Fitting a minibinder to a bacterial phospholipase

A surface that mixes nonpolar side chains with charged ones poses a double problem: a binder must shield the greasy parts from water while leaving the charges solvated or paired. This largely helical site on a phospholipase from an Actinomycetes bacterium is such a surface, and the binder is a 94-residue miniprotein. All structures here are computed rather than measured, so read every effect on binding as a prediction.

Target sequence: MTRTIVLVPLLTLALTWGTAAQAGASGTSDVGSRARAFVAMTHERFMAQAASVSAPFDWATDGCTATPASWAATFRPACVQHDFGYRNLGYGLRLSRLEATRRWIDERFLDEMRRICDAGRRGLRRVACRTRATLMWAAVRVANRPWT

Starting binder: DEFDEFREVMEEIPEFYKTQFSSLPPDDPSAREFRRLLNRFNRNNNAFRALRRLARGRGLSRRTRRYRARAFRPVARRIFRRFARALRRVLRRR

Folding the sequences together gives this model.
């Protein structure tokens, strides 16, 4: 009867070994998790941390391409963060080829543009800014940019 | 003037469509829905401009102008929020 309780610890050790094996095999998922964290954070934190990180990520950006200059100036930090998402989760490191990942990156883009609007504007100025953000989001949703 | 910025966005939307969406096939479902939204938005924009002119008319007292401008803000906010919400709904499924 006392030896039946000892068998439970052996099964726990087997599960622990399986967990350790998954952790060892998740080296590429660690890079993917870091890339997702950069996309998930606020644009302010992104810009602050981007200056101190180089490898393994591609930090190239063209800002807010093909947009009116005043819109590009307003939303630049969100555009830079969005470019990071595409270049590293998409066609750069190809950490996820799923359209769901592209859709998430595009939703994060809208969220951060709206954060910019909400921080610096009130009333109808905020509404106007948020409308521009939705139009820029609409552009990336319909653009034929390479994802993969 | 917050109404000037609102008017600027009203004017920018058709131009943004021309530059960003005009290369899509005419029968693209997203392009059709956006054109429908844009046409509906333009009709609302014309009504808004007419109401704004009335609120800021030369013959109106400063008090009346201020009162009408306050009545305008909720309408303008609703127009833009409805447009943005409808556009997100159309394109989220893309």
């Amino acid at each position: 009867m006392t030896r039946t309780i000892v068998l439970v610890p052996l099964l726990t050790l087997a599960l622990t070994w399986g967990t350790a094996a998954q952790a060892g095999a998740s080296g590429t998922s660690d890079v993917g998790s870091r890339a997702r964290a950069f996309v998930a954070m606020t644009h302010e934190r992104f810009m602050a941390q981007a200056a101190s990180v180089s490898a393994p990520f591609d930090w190239a950006t063209d800002g807010c391409t093909a947009t009116p200059a005043s819109w590009a100036a307003t939303f630049r930090p969100a555009c830079v963060q969005h470019d990071f998402g595409y270049r590293n989760l998409g066609y750069g490191l190809r950490l996820s080829r799923l359209e769901a990942t592209r859709r998430w990156i595009d939703e994060r883009f809208l969220d951060e543009m709206r954060r910019i609007c909400d921080a610096g504007r009130r009333g109808l100025r905020r509404v106007a800014c948020r409308t521009r953000a939705t139009l820029m989001w609409a552009a990336v949703r319909v653009a034929n940019r390479p994802w993969t | 003037d917050e109404f000037d910025e609102f008017r600027e966005v009203m004017e920018e939307i058709p131009e943004f469509y021309k530059t960003q969406f005009s290369s899509l096939p005419p029968d693209d479902p997203s392009a059709r829905e956006f054109r429908r939204l844009l046409n509906r938005f333009n009709r609302n924009n014309n009504a808004f401009r007419a109401l704004r002119r009335l609120a800021r008319g030369r013959g109106l007292s400063r008090r009346t102008r201020r009162y009408r401008a306050r009545a305008f803000r909720p309408v303008a906010r609703r127009i833009f929020r409805r447009f943005a919400r409808a556009l997100r709904r159309v394109l989220r499924r893309r």

The binder's first and third helices lie across the target from Leu124 to Val142. Each mutant is compared with its parent, the best design so far, and its substitutions carry forward only if it improves on that parent.

The binder with Phe16Tyr, Leu24Arg and Ala84Gly should bind the target less avidly than the parent. In the first helix, Tyr16 keeps the old ring's neighbors, including target Trp71 and Leu135, while loop residue Arg24 adds a hydrogen bond to the backbone of target Val142. In the third helix, Gly84 nearly loses contact with target Thr134. Burying a hydroxyl or loosening a helix with glycine could each be costly.

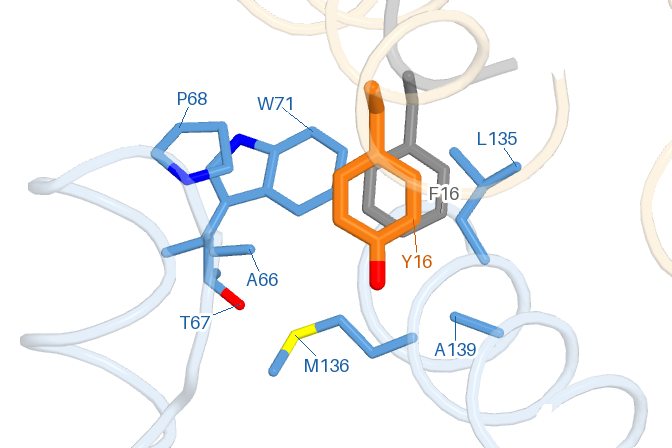
Phe16Tyr, with the old side chain gray, the new one orange, and target residues including Pro68, Trp71 and Leu135 blue. Here and below, any dashes link polar atoms that lie close in one sampled model; only those that persist from model to model count as bonds in the text.

With Phe3Leu, Phe16Tyr and Leu24Ala in place, predicted binding falls. Binder position 3 makes no lasting contact in either form, and Ala24 gives up leucine's contact with target Val142. Tyr16 again sits where phenylalanine does. Both mutants so far alter positions 16 and 24 together, so neither position can be blamed alone.

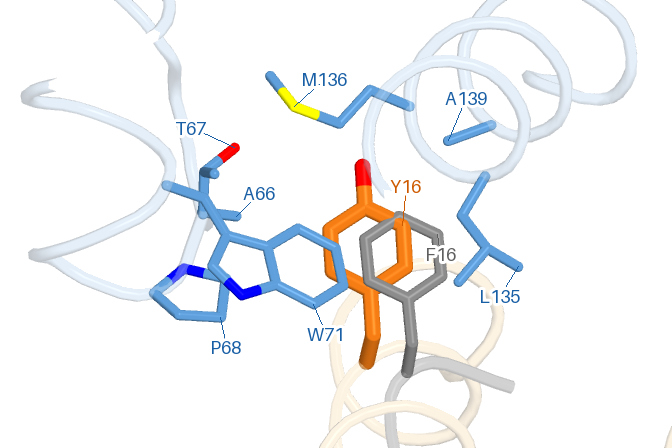
Phe16Tyr among target Pro68, Trp71, Leu135, Met136 and Ala139.

Carrying Phe6Met, the binder is predicted to form a stronger interaction than the parent does. Phenylalanine at this first-helix position has no consistent hold on the target, whereas methionine rests against target Leu124, Val127 and Ala128. Its flexible chain probably follows this nonpolar patch better than a rigid ring can. This mutant becomes the parent.

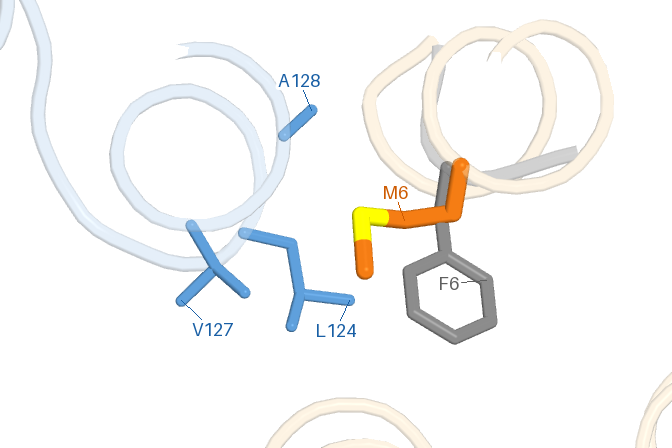
Phe6Met beside target Leu124, Val127 and Ala128.

Under Glu2Gln, Phe3Gln and Leu24Ile, computed affinity goes down sharply. Gln2 loses glutamate's hydrogen bond to the backbone of target Leu124, and Gln3 drops the contact that Phe3 makes with that leucine in the current parent. Binder Met6 also slips off target Val127. Since Ile24 still meets target Val142, the damage may lie at the start of the first helix.

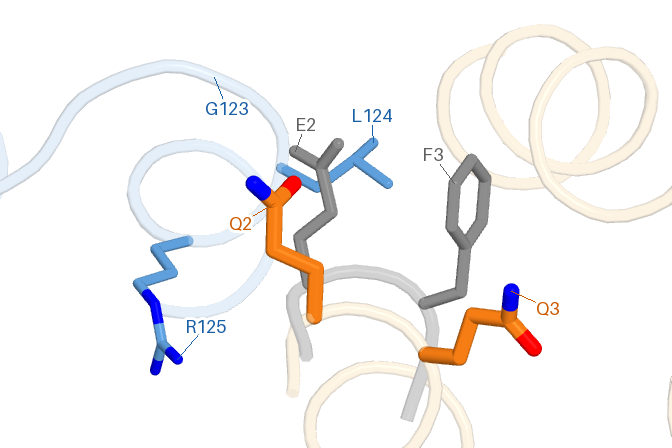
Glu2Gln and Phe3Gln near target Gly123, Leu124 and Arg125.

For Gln20Thr, the predicted call is no real difference. This first-helix residue stays against target Ala139 but no longer hydrogen bonds to the backbone of target Ala66. That bond seems dispensable, perhaps because water can satisfy the same groups.

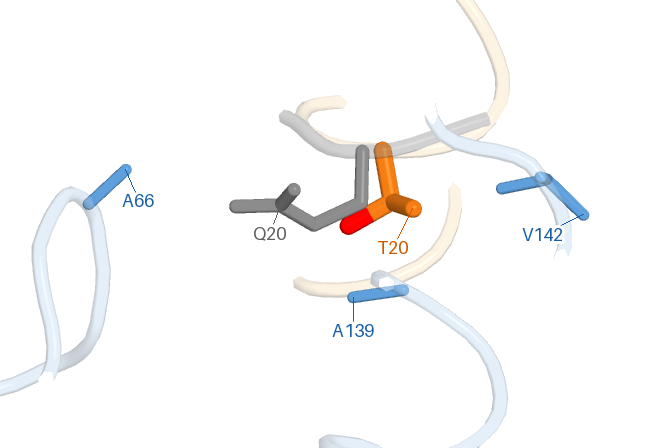
Gln20Thr with target Ala66, Ala139 and Val142.

The interaction made by the Ser30Ala mutant is expected to keep roughly the parent's strength. Serine, in the second helix, stays clear of the target, and alanine only grazes target Val142, apparently too lightly to matter.

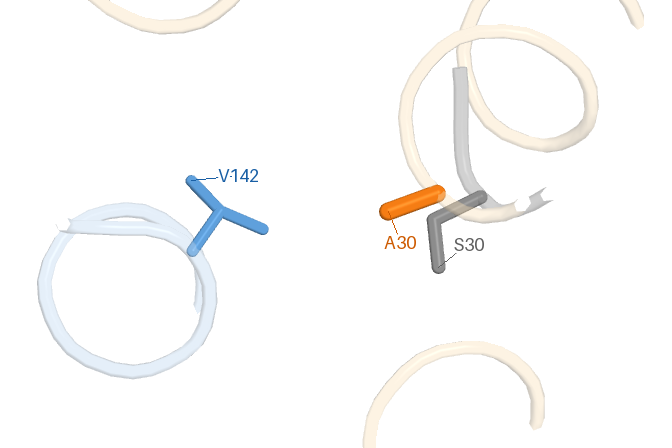
Ser30Ala near target Val142.

The binder with Glu12Ile, Phe21Tyr and Arg77Val should bind far less avidly than the parent. In the first helix, Glu12 hydrogen bonds to target Trp71 and forms a salt bridge with target Arg132. Isoleucine touches more of the target but can make neither polar link. Tyr21 loses phenylalanine's contacts with target Ala138 and Val142, while third-helix Val77 stays on target Val127. Either first-helix loss could explain the drop.

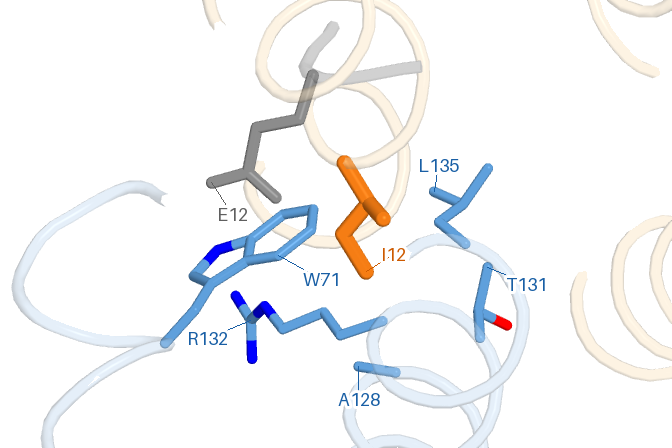
Glu12Ile with target Trp71, Ala128, Thr131 and Arg132.

With Glu8Gln, Arg77Met and Arg94Ile in place, modeled binding falls steeply. Met77 spreads onto target Gly123 and Leu124, and the terminal Ile94 trades target Val142 for Arg145. Neutral Gln8, however, cannot keep the first helix's Glu8 salt bridge to target Arg132. That loss is a plausible cause, though it is not tested alone.

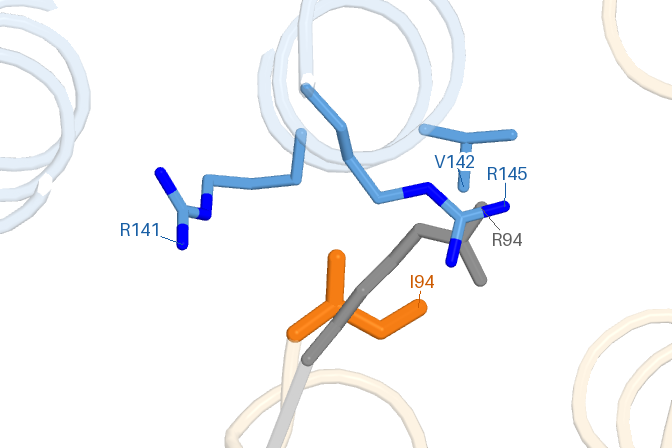
Arg94Ile near target Arg141, Val142 and Arg145.

Carrying Arg94Gln, the binder forms a predicted interaction that about matches the parent's. Its last residue lets go of target Val142 and the backbone of target Arg141, while binder Arg92 replaces Arg88 as the partner of target Glu107. The terminal arginine therefore looks unnecessary.

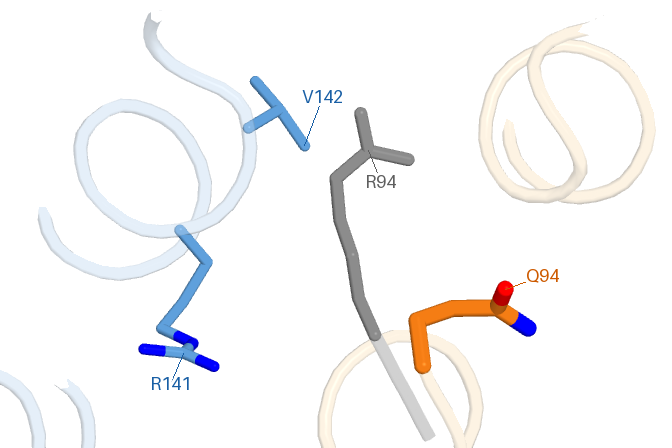
Arg94Gln near target Arg141 and Val142.

Under Phe16Ile, Phe21Met and Arg94Tyr, predicted affinity goes down a long way. The mutant cannot be placed reliably on the target, so its contacts are unknown. In the parent, Phe16 covers target Trp71, Leu135 and Ala139, and Phe21 covers target Ala138 and Val142. Removing both rings may strip out much of the nonpolar core of the interface.

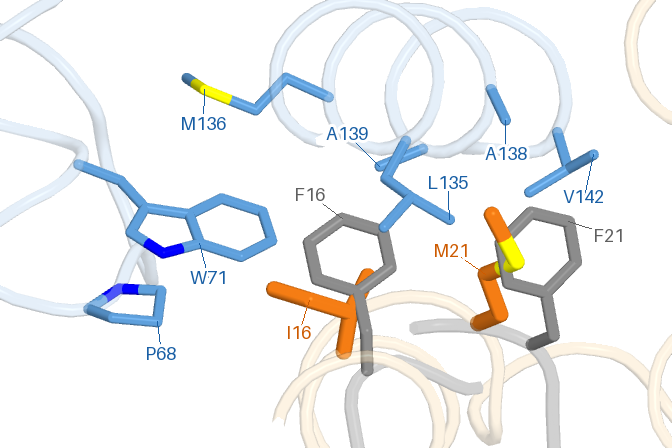
Phe16Ile and Phe21Met with target Trp71, Leu135, Ala138, Ala139 and Val142.

For Ala76Ile, the prediction is little or no difference. Either side chain at this third-helix position leans on target Leu124. The extra bulk brings no evident benefit, even though binder Phe16 and Phe83 pick up contacts elsewhere.

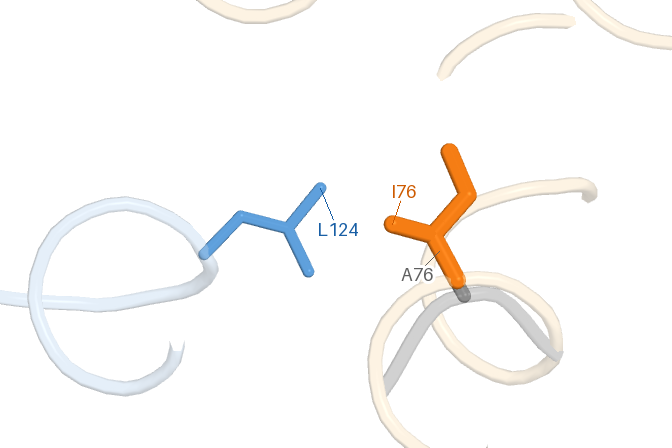
Ala76Ile beside target Leu124.

The interaction made by the Tyr17Ile, Gln20Thr and Leu91Val mutant is predicted to gain strength over the parent. In the first helix, Ile17 brushes target Leu135 where tyrosine has no stable contact, and Thr20 again gives up the bond to target Ala66. In the third helix, Val91 keeps target Trp137 and Ala138 and exchanges Val142 for Arg141. Binder Phe16 also extends onto target Pro68 and Met136. Because Gln20Thr alone is neutral, the gain probably involves position 17, position 91 or the combination. All three substitutions pass into the new parent.

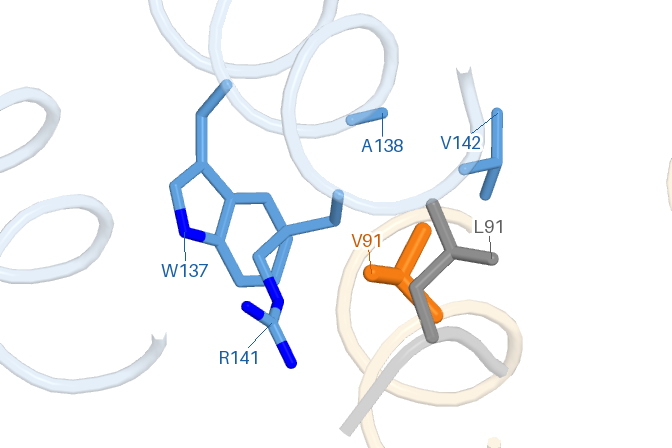
Leu91Val with target Trp137, Ala138, Arg141 and Val142.

The binder with Val91Ala should bind less avidly than this parent. Alanine still meets target Trp137 and Ala138 but falls short of Arg141, and neighboring binder Arg92 loses target Glu107 and Trp137. A lone methyl group seems too small to support this end of the third helix.

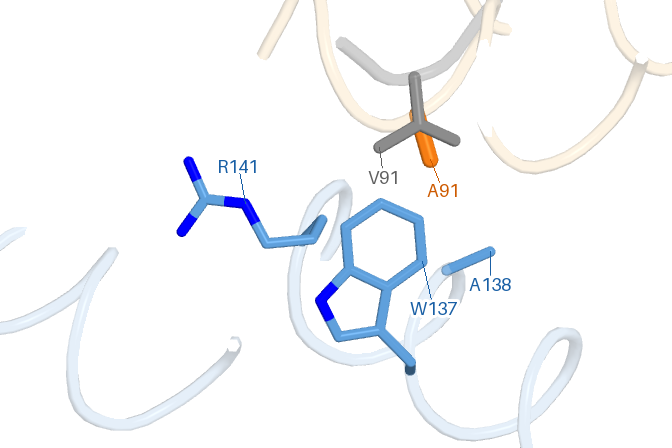
Val91Ala with target Trp137, Ala138 and Arg141.

With Glu12Gln, Phe72Val and Arg92Met in place, predicted binding stays about level. Gln12 loses the salt bridge to target Arg132 but, unlike isoleucine earlier, preserves the hydrogen bond to target Trp71, which hints that this bond matters more than the charge. In the third helix, Val72 leaves target Leu124 and Met92 loses the salt bridge to target Glu107, at no apparent net cost.

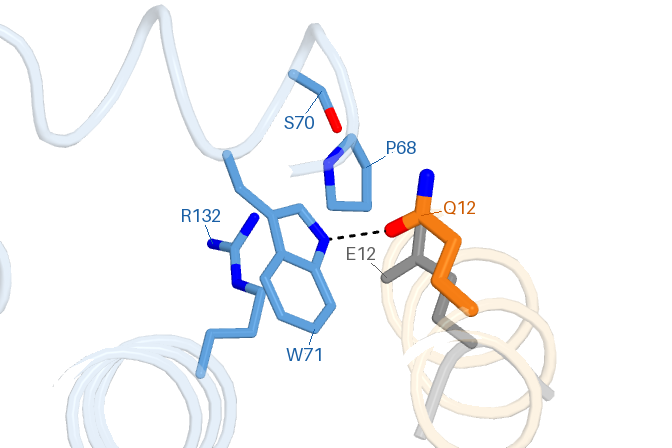
Glu12Gln with target Pro68, Ser70, Trp71 and Arg132.

Carrying Phe34Leu, Phe80His and Arg94Leu, the binder forms a modeled interaction on a par with the parent's. Second-helix Leu34 and terminal Leu94 both withdraw from target Val142. In the third helix, His80 covers less surface than phenylalanine but keeps target Val127 and hydrogen bonds to target Thr131. That bond, with renewed contacts near the binder's amino terminus, may offset the losses.

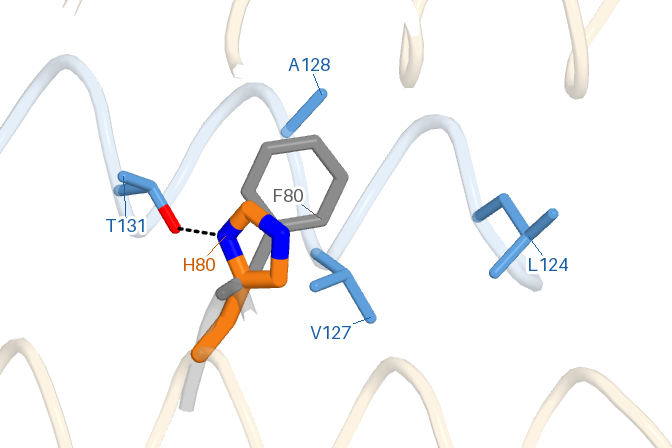
Phe80His with target Leu124, Val127, Ala128 and Thr131.

Under Glu5Arg, expected affinity goes down. The first-helix glutamate forms a salt bridge with target Arg125, whereas arginine sets one positive charge beside another. Binder Glu2 and Met6 also lose touch with Arg125, consistent with repulsion disturbing this end of the interface.

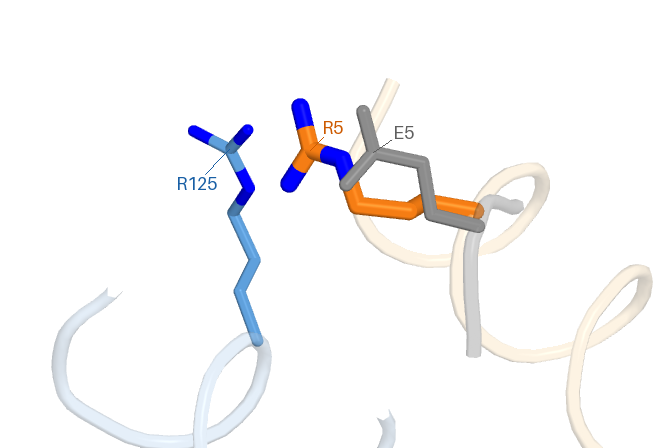
Glu5Arg beside target Arg125.

The best design overall carries Phe6Met, Tyr17Ile, Gln20Thr and Leu91Val. It is predicted to bind far better than the starting binder, and its interface is modeled with confidence.

Final binder: DEFDEMREVMEEIPEFIKTTFSSLPPDDPSAREFRRLLNRFNRNNNAFRALRRLARGRGLSRRTRRYRARAFRPVARRIFRRFARALRRVVRRR

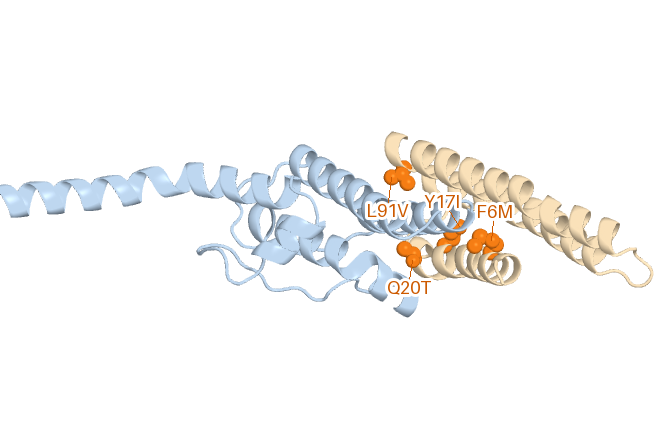
The final complex, with the target pale blue, the binder pale orange, and side chains that differ from the start as orange spheres.

The predictions favor a binder that lays nonpolar side chains from its first and third helices along the target. Binder position 6 does better with flexible methionine than with phenylalanine against target Leu124 and Ala128, and position 91 does better with valine than with alanine against target Trp137 and Ala138. Phenylalanines at binder positions 16 and 21 look worth keeping, although every replacement there comes with other substitutions. Binder Phe83 and Leu87 also cover target Leu135, but remain untested.

Around that core, the predictions favor glutamate at binder position 5, facing target Arg125. More tentatively, they favor an acid at position 8 for target Arg132 and a hydrogen-bonding side chain at position 12 for target Trp71. They argue against putting positive charge beside target Arg125, shrinking binder position 91 to alanine, or assuming that added nonpolar contact will repay the loss of polar links.